# Antibody Fv variants against the sensory/regulatory protein RpfC

Target, RpfC from Planctomycetaceae: MNLAKESMSDASPQLLVADDDCAFRETVLEFLEPHFQTIAVDCAEHAIEVVSTTSIDVVLFDMHMHVMTGLDAIRWLREHQSRLPCILMTSDLSQELEAEAYGLETFSVLRKPPRAQHLIDTIHCALEL

Starting Fv, with heavy (H:) and light (L:) chains each numbered sequentially: VH: QITLKESGPTLVKPTQTLTLTCTFSGFSLSTSKVDVSWIRQPPGKALEWLASIYRDNEKDNNPSLKSRLTVTKDTSKNQVVLTMTNMDPVDTATYYCARLRALEVFAFALDVWGQGTLVTVSS VL: DIQMTQSPSSLSTSVGDRVTITCRASQGIFKFLAWYQQKPGKAPKLLIYAASKLHSGVASRFSGSGSGTDFTFTISSLQPEDVATYFCQQSFSWPYTFGQGTKLEIK

Co-folded model of the target and the binder:
Amino acid sequence: MNLAKESMSDASPQLLVADDDCAFRETVLEFLEPHFQTIAVDCAEHAIEVVSTTSIDVVLFDMHMHVMTGLDAIRWLREHQSRLPCILMTSDLSQELEAEAYGLETFSVLRKPPRAQHLIDTIHCALEL
Amino acid sequence: QITLKESGPTLVKPTQTLTLTCTFSGFSLSTSKVDVSWIRQPPGKALEWLASIYRDNEKDNNPSLKSRLTVTKDTSKNQVVLTMTNMDPVDTATYYCARLRALEVFAFALDVWGQGTLVTVSS
Amino acid sequence: DIQMTQSPSSLSTSVGDRVTITCRASQGIFKFLAWYQQKPGKAPKLLIYAASKLHSGVASRFSGSGSGTDFTFTISSLQPEDVATYFCQQSFSWPYTFGQGTKLEIK
């Protein structure tokens, strides 16, 4: 039960999802709607713009987006003094990628697609930071 | 065309360790991104998901079986191996390996199955 | 663990009849449900994924619907080769779990 935000909160946590896969974005928006307020974008550059102009509490980045990758976006955020919790998803998970992502203070690196409940739990954990 | 085949002992005594091997044909584990699950079915009963090993070598074991299960991948032999310790007559079942896929976002299913191997646990 | 409860446990009906099998999840699983067919002595065969999507090579008389906790599997016109046990399976939360099955017979 999420009562931490009861009487004093007038906004649910805001999740941003960046993924160039239209089917993924549509499913995530519908699936996660009961749990989080979700904004979805189709590239890393748009995600950075949204983070810069909107109050975002956690970002879910797909690794494989063209021009700028999810990891590139996280690196950009850290270079601009953002400590925004970020979750990176990839279908090509490796020890090397994990090490690089955690070196950039990525909250979690998940294989794509993650298990549905695991994604929800990971987002909740990231929001508690 | 991808096919999977289970191999291993068909009779095991109580307390012994069962080792089952799933051998793949039609692709290479070293170059392919494939997730594999082990499932069992006791005679006349429902299917039970035992363990999964993912393309990134992450693993999930059924909590009800906890430390009894080990799943490993041997890409040089194109095999996935299940080890289950401390076998008991209640573990008698047909054991399957199967390809696990997200056929749609988050919709995981087993789209290619091995033929299964019956493992009987008795003294 | 998420329990999957199927209904009915067995069903006997005639060739050409419409068959309906239901599956209920103990908690919401959105659309993360699959249906399998298992003939005696054989491994299961995937029929339906994501609650309603027909797997490649599966006859169009098979269909599925539902979201949340209540799901339905339908055979529009039963054929003799459809004699089998049918299982649902959730993929929302690990461990993934199967229903107890519905045994379908002719007559």
């Amino acid at each position: 039960m999420n009562l931490a935000k009861e009487s004093m909160s007038d906004a649910s946590p805001q999740l941003l999802v960046a993924d160039d896969d239209c089917a993924f974005r549509e499913t995530v928006l519908e699936f996660l709607e009961p749990h989080f307020q979700t904004i979805a974008v189709d590239c890393a550059e748009h995600a950075i713009e949204v983070v810069s102009t909107t109050s975002i509490d956690v970002v879910l980045f797909d690794m494989h987006m063209h021009v700028m990758t999810g990891l590139d976006a996280i690196r950009w955020l850290r270079e601009h003094q953002s400590r925004l919790p970020c979750i990176l998803m990839t279908s090509d998970l490796s020890q090397e990628l994990e090490a690089e992502a955690y070196g950039l203070e990525t909250f979690s690196v998940l294989r794509k697609p993650p298990r549905a409940q695991h994604l929800i739990d990971t987002i909740h954990c990231a929001l508690e930071l | 065309q991808i096919t999977l085949k289970e191999s291993g002992p068909t009779l095991v005594k109580p307390t012994q360790t069962l080792t089952l091997t799933c051998t793949f044909s039609g692709f290479s584990l070293s170059t392919s991104k494939v997730d594999v699950s082990w499932i069992r079915q006791p005679p006349g009963k429902a299917l039970e998901w035992l363990a999964s090993i993912y393309r990134d070598n992450e693993k999930d074991n059924n909590p009800s079986l906890k430390s009894r299960l080990t799943v490993t991948k041997d890409t040089s032999k194109n095999q996935v191996v299940l080890t289950m310790t401390n076998m008991d007559p209640v573990d008698t079942a047909t054991y399957y390996c199967a390809r696990l896929r997200a056929l749609e976002v988050f919709a995981f299913a087993l789209d290619v199955w091995g033929q299964g191997t019956l493992v009987t646990v008795s003294s | 663990d998420i329990q999957m409860t199927q209904s009915p446990s067995s069903l006997s009906t005639s060739v050409g009849d419409r068959v309906t099998i239901t599956c209920r999840a103990s908690q919401g699983i959105f659309k993360f449900l699959a249906w399998y067919q298992q003939k005696p002595g054989k491994a299961p065969k995937l029929l339906i994924y994501a609650a309603s999507k027909l797997h490649s090579g599966v006859a169009s008389r098979f269909s599925g619907s539902g979201s949340g906790t209540d799901f339905t599997f339908t055979i529009s016109s039963l054929q003799p080769e459809d004699v089998a046990t049918y299982f649902c399976q959730q993929s929302f939360s690990w461990p993934y779990t199967f229903g107890q099955g519905t045994k379908l017979e002719i007559k």

Every structure and binding outcome here is computed, not measured.

## Aromatic residues of CDR-L3 and CDR-H3

The first candidate, L:Tyr96Leu, replaces a CDR-L3 ring that rests against target Arg115. The mutation is predicted to be beneficial, and this candidate becomes the parent sequence. The leucine has no stable target contact in this model. Elsewhere, salt bridges form from H:Asp56 to target Arg111 and from L:Lys31 to target Glu30, while H:Ala102 leaves target Pro113. A smaller side chain may let the interface settle differently, but the local contacts do not explain the gain.

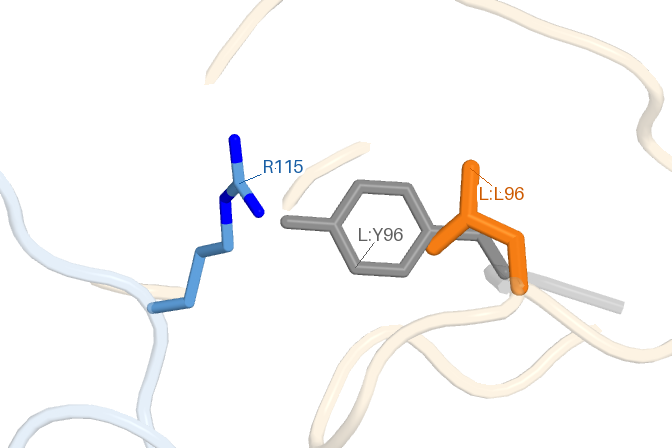
L:Tyr96Leu beside target Arg115, with the old side chain gray, the new one orange and the target blue. The close-ups each come from a single predicted structure, whose polar contacts are dashed; the text follows the consensus of the predictions, so the two can differ.

H:Phe106Arg alters a CDR-H3 residue nestled among target Phe24, Thr27, Val28, Phe31, Pro114, Ala116 and Leu119. By the model, this candidate is far less likely to bind, and the parent sequence stands. The complex cannot be modelled reliably, so the arginine's contacts are unknown. The likely problem is that a charged group takes the place of a ring in a largely hydrophobic pocket.

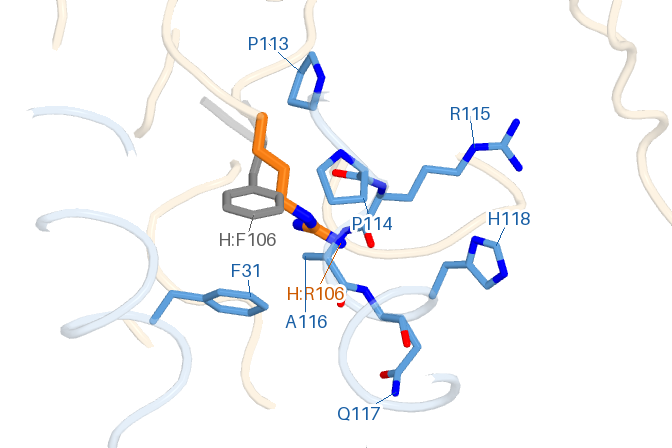
H:Phe106Arg superimposed on the parent pose, near target Phe31, Pro113, Pro114 and Ala116.

## The heavy chain around target Asp92 and Arg115

In CDR-H1, H:Lys33Arg exchanges a lysine that forms a salt bridge with target Asp92. The predicted effect is neutral, and the lysine stays. Arginine makes the same bridge, as expected of a swap that preserves charge.

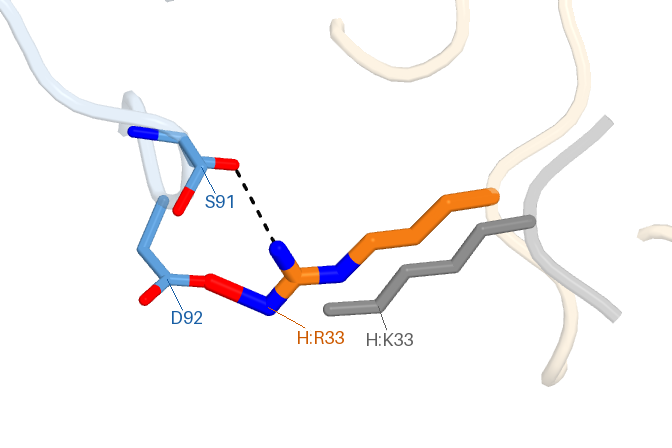
H:Lys33Arg with target Ser91 and Asp92.

H:Leu100Glu changes a CDR-H3 leucine that has no consistent contact with the target. The result is a far better predicted binder and is adopted as the parent sequence. The glutamate forms a salt bridge with target Arg115, which gives up its bridge to H:Asp60. Among other shifts, H:Ala102 regains target Pro113, H:Val105 reaches target Ala23, H:Arg55 approaches target Arg111, and the L:Lys31 bridge disappears. The gain probably comes from turning an unengaged hydrophobic residue into a well-placed countercharge for target Arg115.

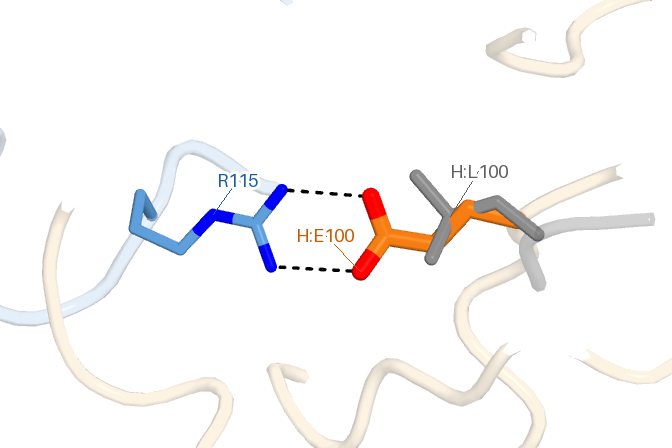
H:Leu100Glu with target Arg115.

H:Lys33Ala cuts the partner of target Asp92 back to a methyl group. The candidate is about as likely to bind as the parent sequence, by the model, and is not retained. Alanine loses the bridge and makes no lasting contact in its place. Together with the arginine result, this suggests that the ion pair contributes little, perhaps because water solvates both charges about as well.

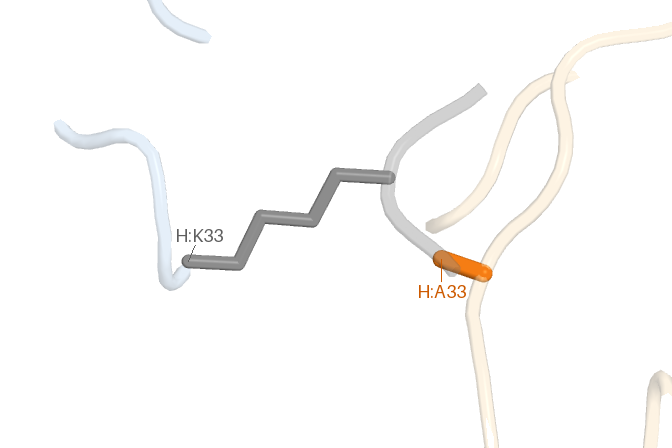
H:Lys33Ala, with the parent binder overlaid on the new pose and no target residue near enough to draw.

## Along the target loop from Arg111 to Arg115

H:Phe108Gln replaces a CDR-H3 ring lying across target Pro113, Pro114 and Arg115. This mutation is predicted to be deleterious, so phenylalanine remains. Glutamine only grazes those residues, and the bridge from H:Asp56 to target Arg111 is lost, although L:Phe92 gains a backbone hydrogen bond to target Ala116. A flexible polar amide probably cannot supply the flat nonpolar face that suits proline rings.

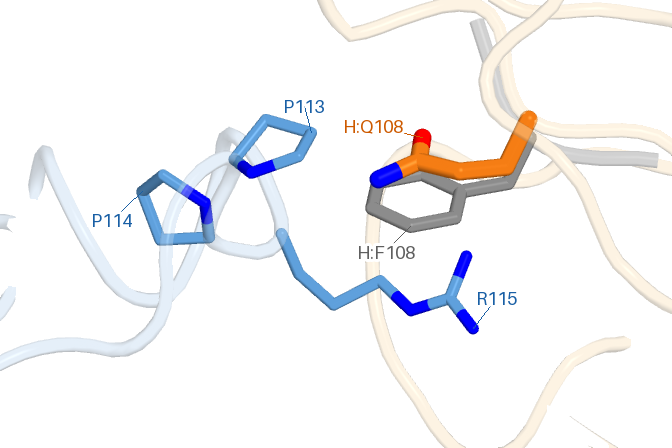
H:Phe108Gln with target Pro113, Pro114 and Arg115.

H:Arg55Leu removes a CDR-H2 arginine that lies against the like-charged target Arg111 and hydrogen-bonds to the backbone of target Lys112. It is predicted to be neutral, leaving the parent sequence unchanged. Leucine does not engage the target, and packing is lost between H:Ala102 and target Pro113 and between H:Phe108 and target Pro114. Any relief from repulsion may be offset by these losses.

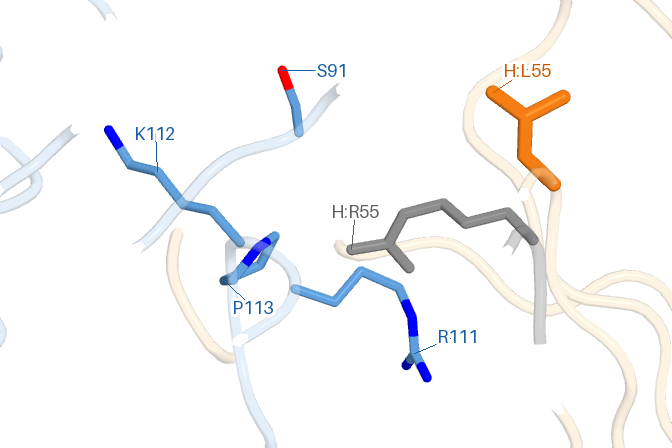
H:Arg55Leu with target Ser91, Arg111, Lys112 and Pro113.

L:Trp94Val shrinks a CDR-L3 side chain that leans on target Arg115. The model rates this candidate more likely to bind, and the mutation is carried forward. Valine still contacts target Arg115, which gains a hydrogen bond with H:Tyr54 and loses one with the L:Ser91 backbone. L:Phe92 also adds a backbone hydrogen bond to target Ala116. Removing the bulky indole plausibly gives the arginine room to sit more favorably between the chains.

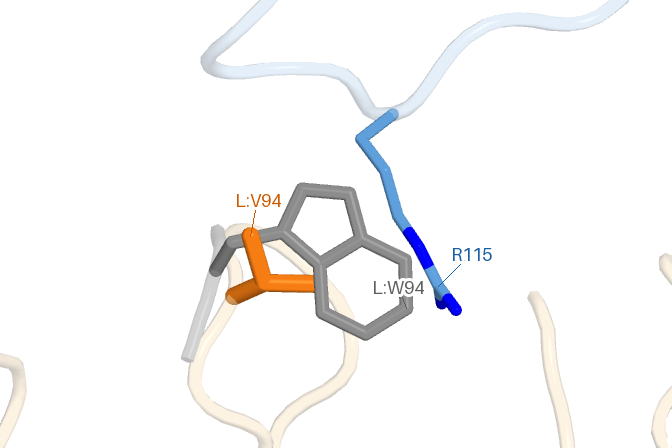
L:Trp94Val with target Arg115.

H:Asp56Glu lengthens a CDR-H2 acid that touches target Leu93 and forms a salt bridge with target Arg111. The predicted effect is neutral, and aspartate is kept. Glutamate holds neither contact, but H:Arg55 shifts from target Arg111 to target Leu93, and H:Glu58 moves against target Arg111. These neighbors may compensate for the loss.

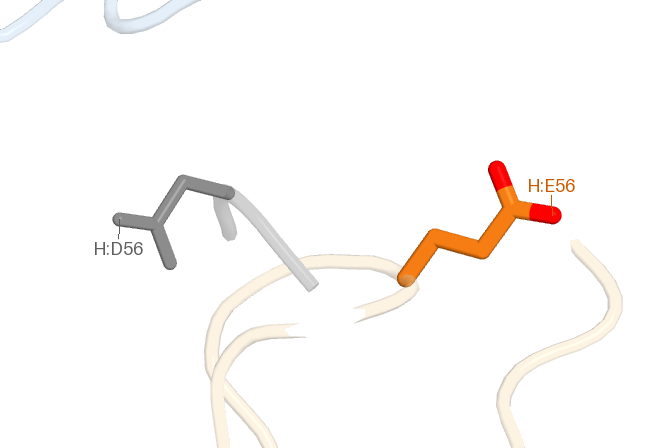
H:Asp56Glu, with the parent binder overlaid on the new pose and no target residue within drawing range.

## CDR-L1 and the target helices

L:Phe32His changes a ring that contacts target Phe31 and Ala116, both in helices. The candidate is a poorer predicted binder and is set aside. Histidine loses target Phe31 and only brushes target Ala116. In CDR-H3, H:Val105 also parts from target Ala23, and H:Phe106 from target Pro113. The smaller, more polar ring appears to cover this hydrophobic surface less well.

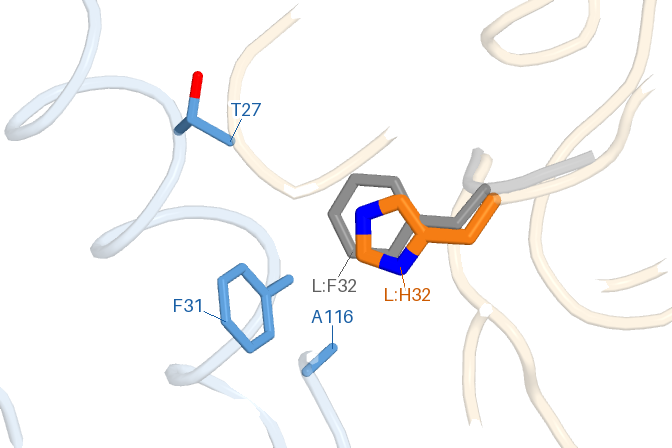
L:Phe32His with target Thr27, Phe31 and Ala116.

## The surroundings of target Arg115 and Leu93

H:Glu100Asp shortens the acid paired with target Arg115. By the model, binding is about equally likely, and glutamate stays in the parent sequence. Aspartate preserves the bridge, while H:Glu58 gains one to target Arg111 and L:Val94 loses contact with target Arg115. Charge seems to matter more here than exact length.

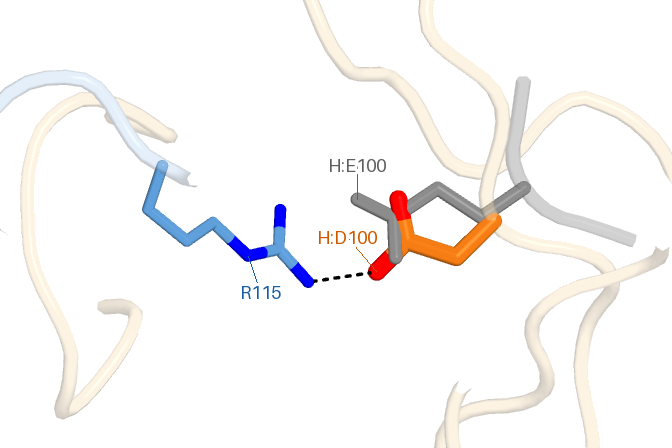
H:Glu100Asp with target Arg115.

L:Ser91Thr adds a methyl group to a CDR-L3 residue in marginal contact with target Arg115. The mutation is predicted to be neutral and is not taken up. Threonine's contact is just as faint, so the methyl presumably finds little to pack against.

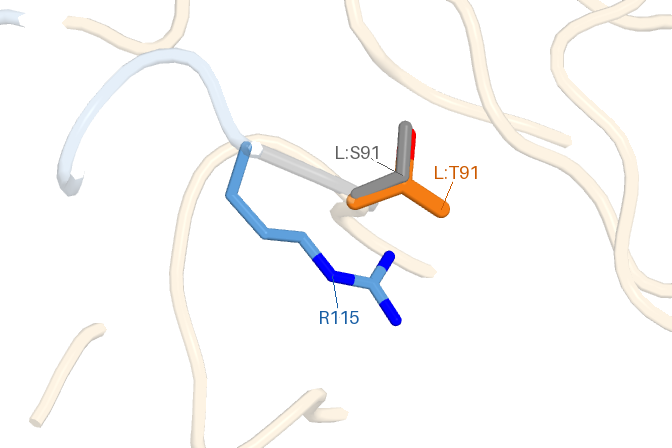
L:Ser91Thr with target Arg115.

H:Asp56Tyr puts an aromatic ring in place of the acid that contacts target Leu93 and Arg111. The result is neither a better nor a poorer predicted binder, and the parent sequence is retained. Tyrosine lies against target Leu93 and Ser94 without the salt bridge, and H:Arg55 stops packing against target Arg111. As with glutamate at this position, the bridge appears dispensable.

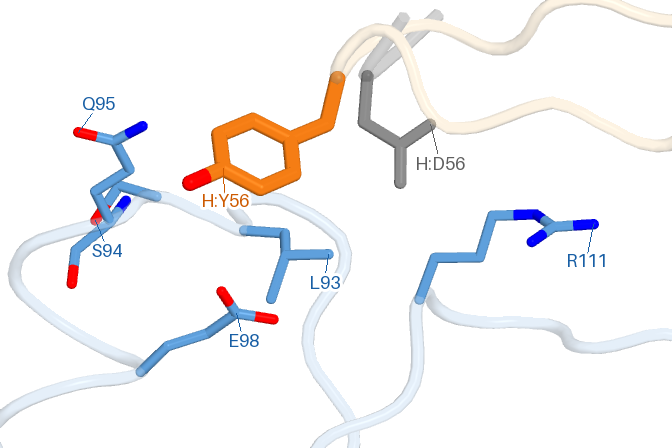
H:Asp56Tyr with target Leu93, Ser94, Gln95, Glu98 and Arg111.

H:Ser52Asp introduces a charge at a CDR-H2 position that only skims target Arg115. It is predicted to be neutral, so serine remains. Aspartate forms a salt bridge with target Arg115, but the hydrogen bond from H:Tyr54 to that residue is lost. One polar contact may simply replace another on an arginine that H:Glu100 already pairs with.

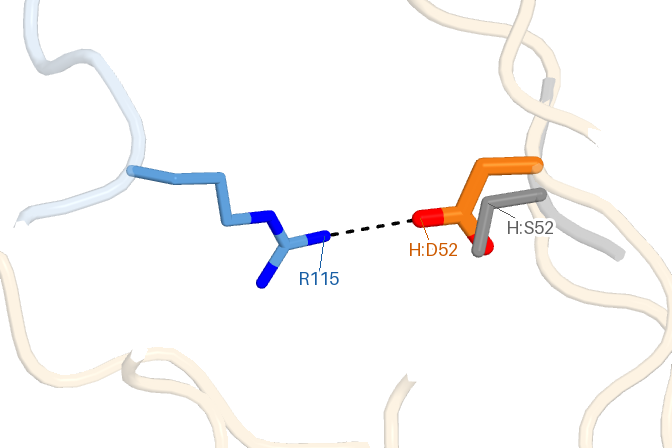
H:Ser52Asp with target Arg115.

## The interface as a whole

The best candidate carries L:Tyr96Leu + H:Leu100Glu + L:Trp94Val and is a far better predicted binder than the starting Fv. Its complex is modelled with confidence, and each mutated residue contacts target Arg115, including L:Leu96, which had no stable contact when introduced.

Its sequence is: VH: QITLKESGPTLVKPTQTLTLTCTFSGFSLSTSKVDVSWIRQPPGKALEWLASIYRDNEKDNNPSLKSRLTVTKDTSKNQVVLTMTNMDPVDTATYYCARERALEVFAFALDVWGQGTLVTVSS VL: DIQMTQSPSSLSTSVGDRVTITCRASQGIFKFLAWYQQKPGKAPKLLIYAASKLHSGVASRFSGSGSGTDFTFTISSLQPEDVATYFCQQSFSVPLTFGQGTKLEIK

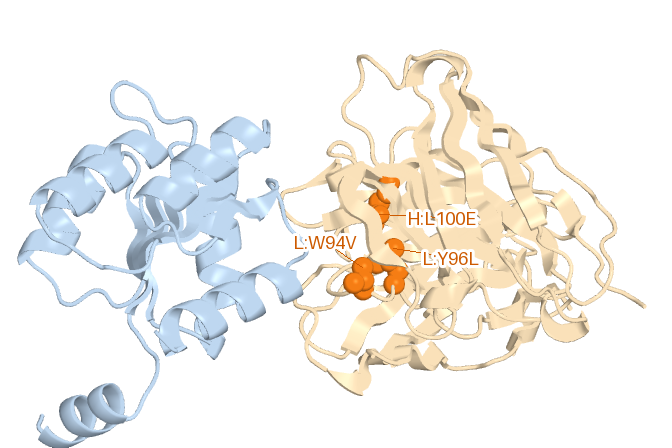
The whole final complex, with the target pale blue, the binder pale orange and the side chains that differ from the start as orange spheres.

Around target Arg115, the predictions favor an acid at H:100, either glutamate or aspartate, with the aliphatic L:Val94 and L:Leu96 in preference to the larger aromatics. A further acid at H:52 or threonine at L:91 brings no predicted benefit.

On the target's nonpolar surfaces, they favor phenylalanine: H:Phe106 in the pocket lined by target Phe24, Val28, Phe31 and Leu119, H:Phe108 over target Pro113 and Pro114, and L:Phe32 against target Phe31 and Ala116. L:Phe30, L:Phe92 and H:Val105 extend this packing in the model, although no mutation tests them.

H:33, H:55 and H:56 tolerate the replacements tried, so a modelled salt bridge or hydrogen bond does not by itself mark an essential position. What the predictions advise avoiding is a charged or polar substitute at H:106, H:108 or L:32, along with bulky rings at L:94 and L:96 beside target Arg115.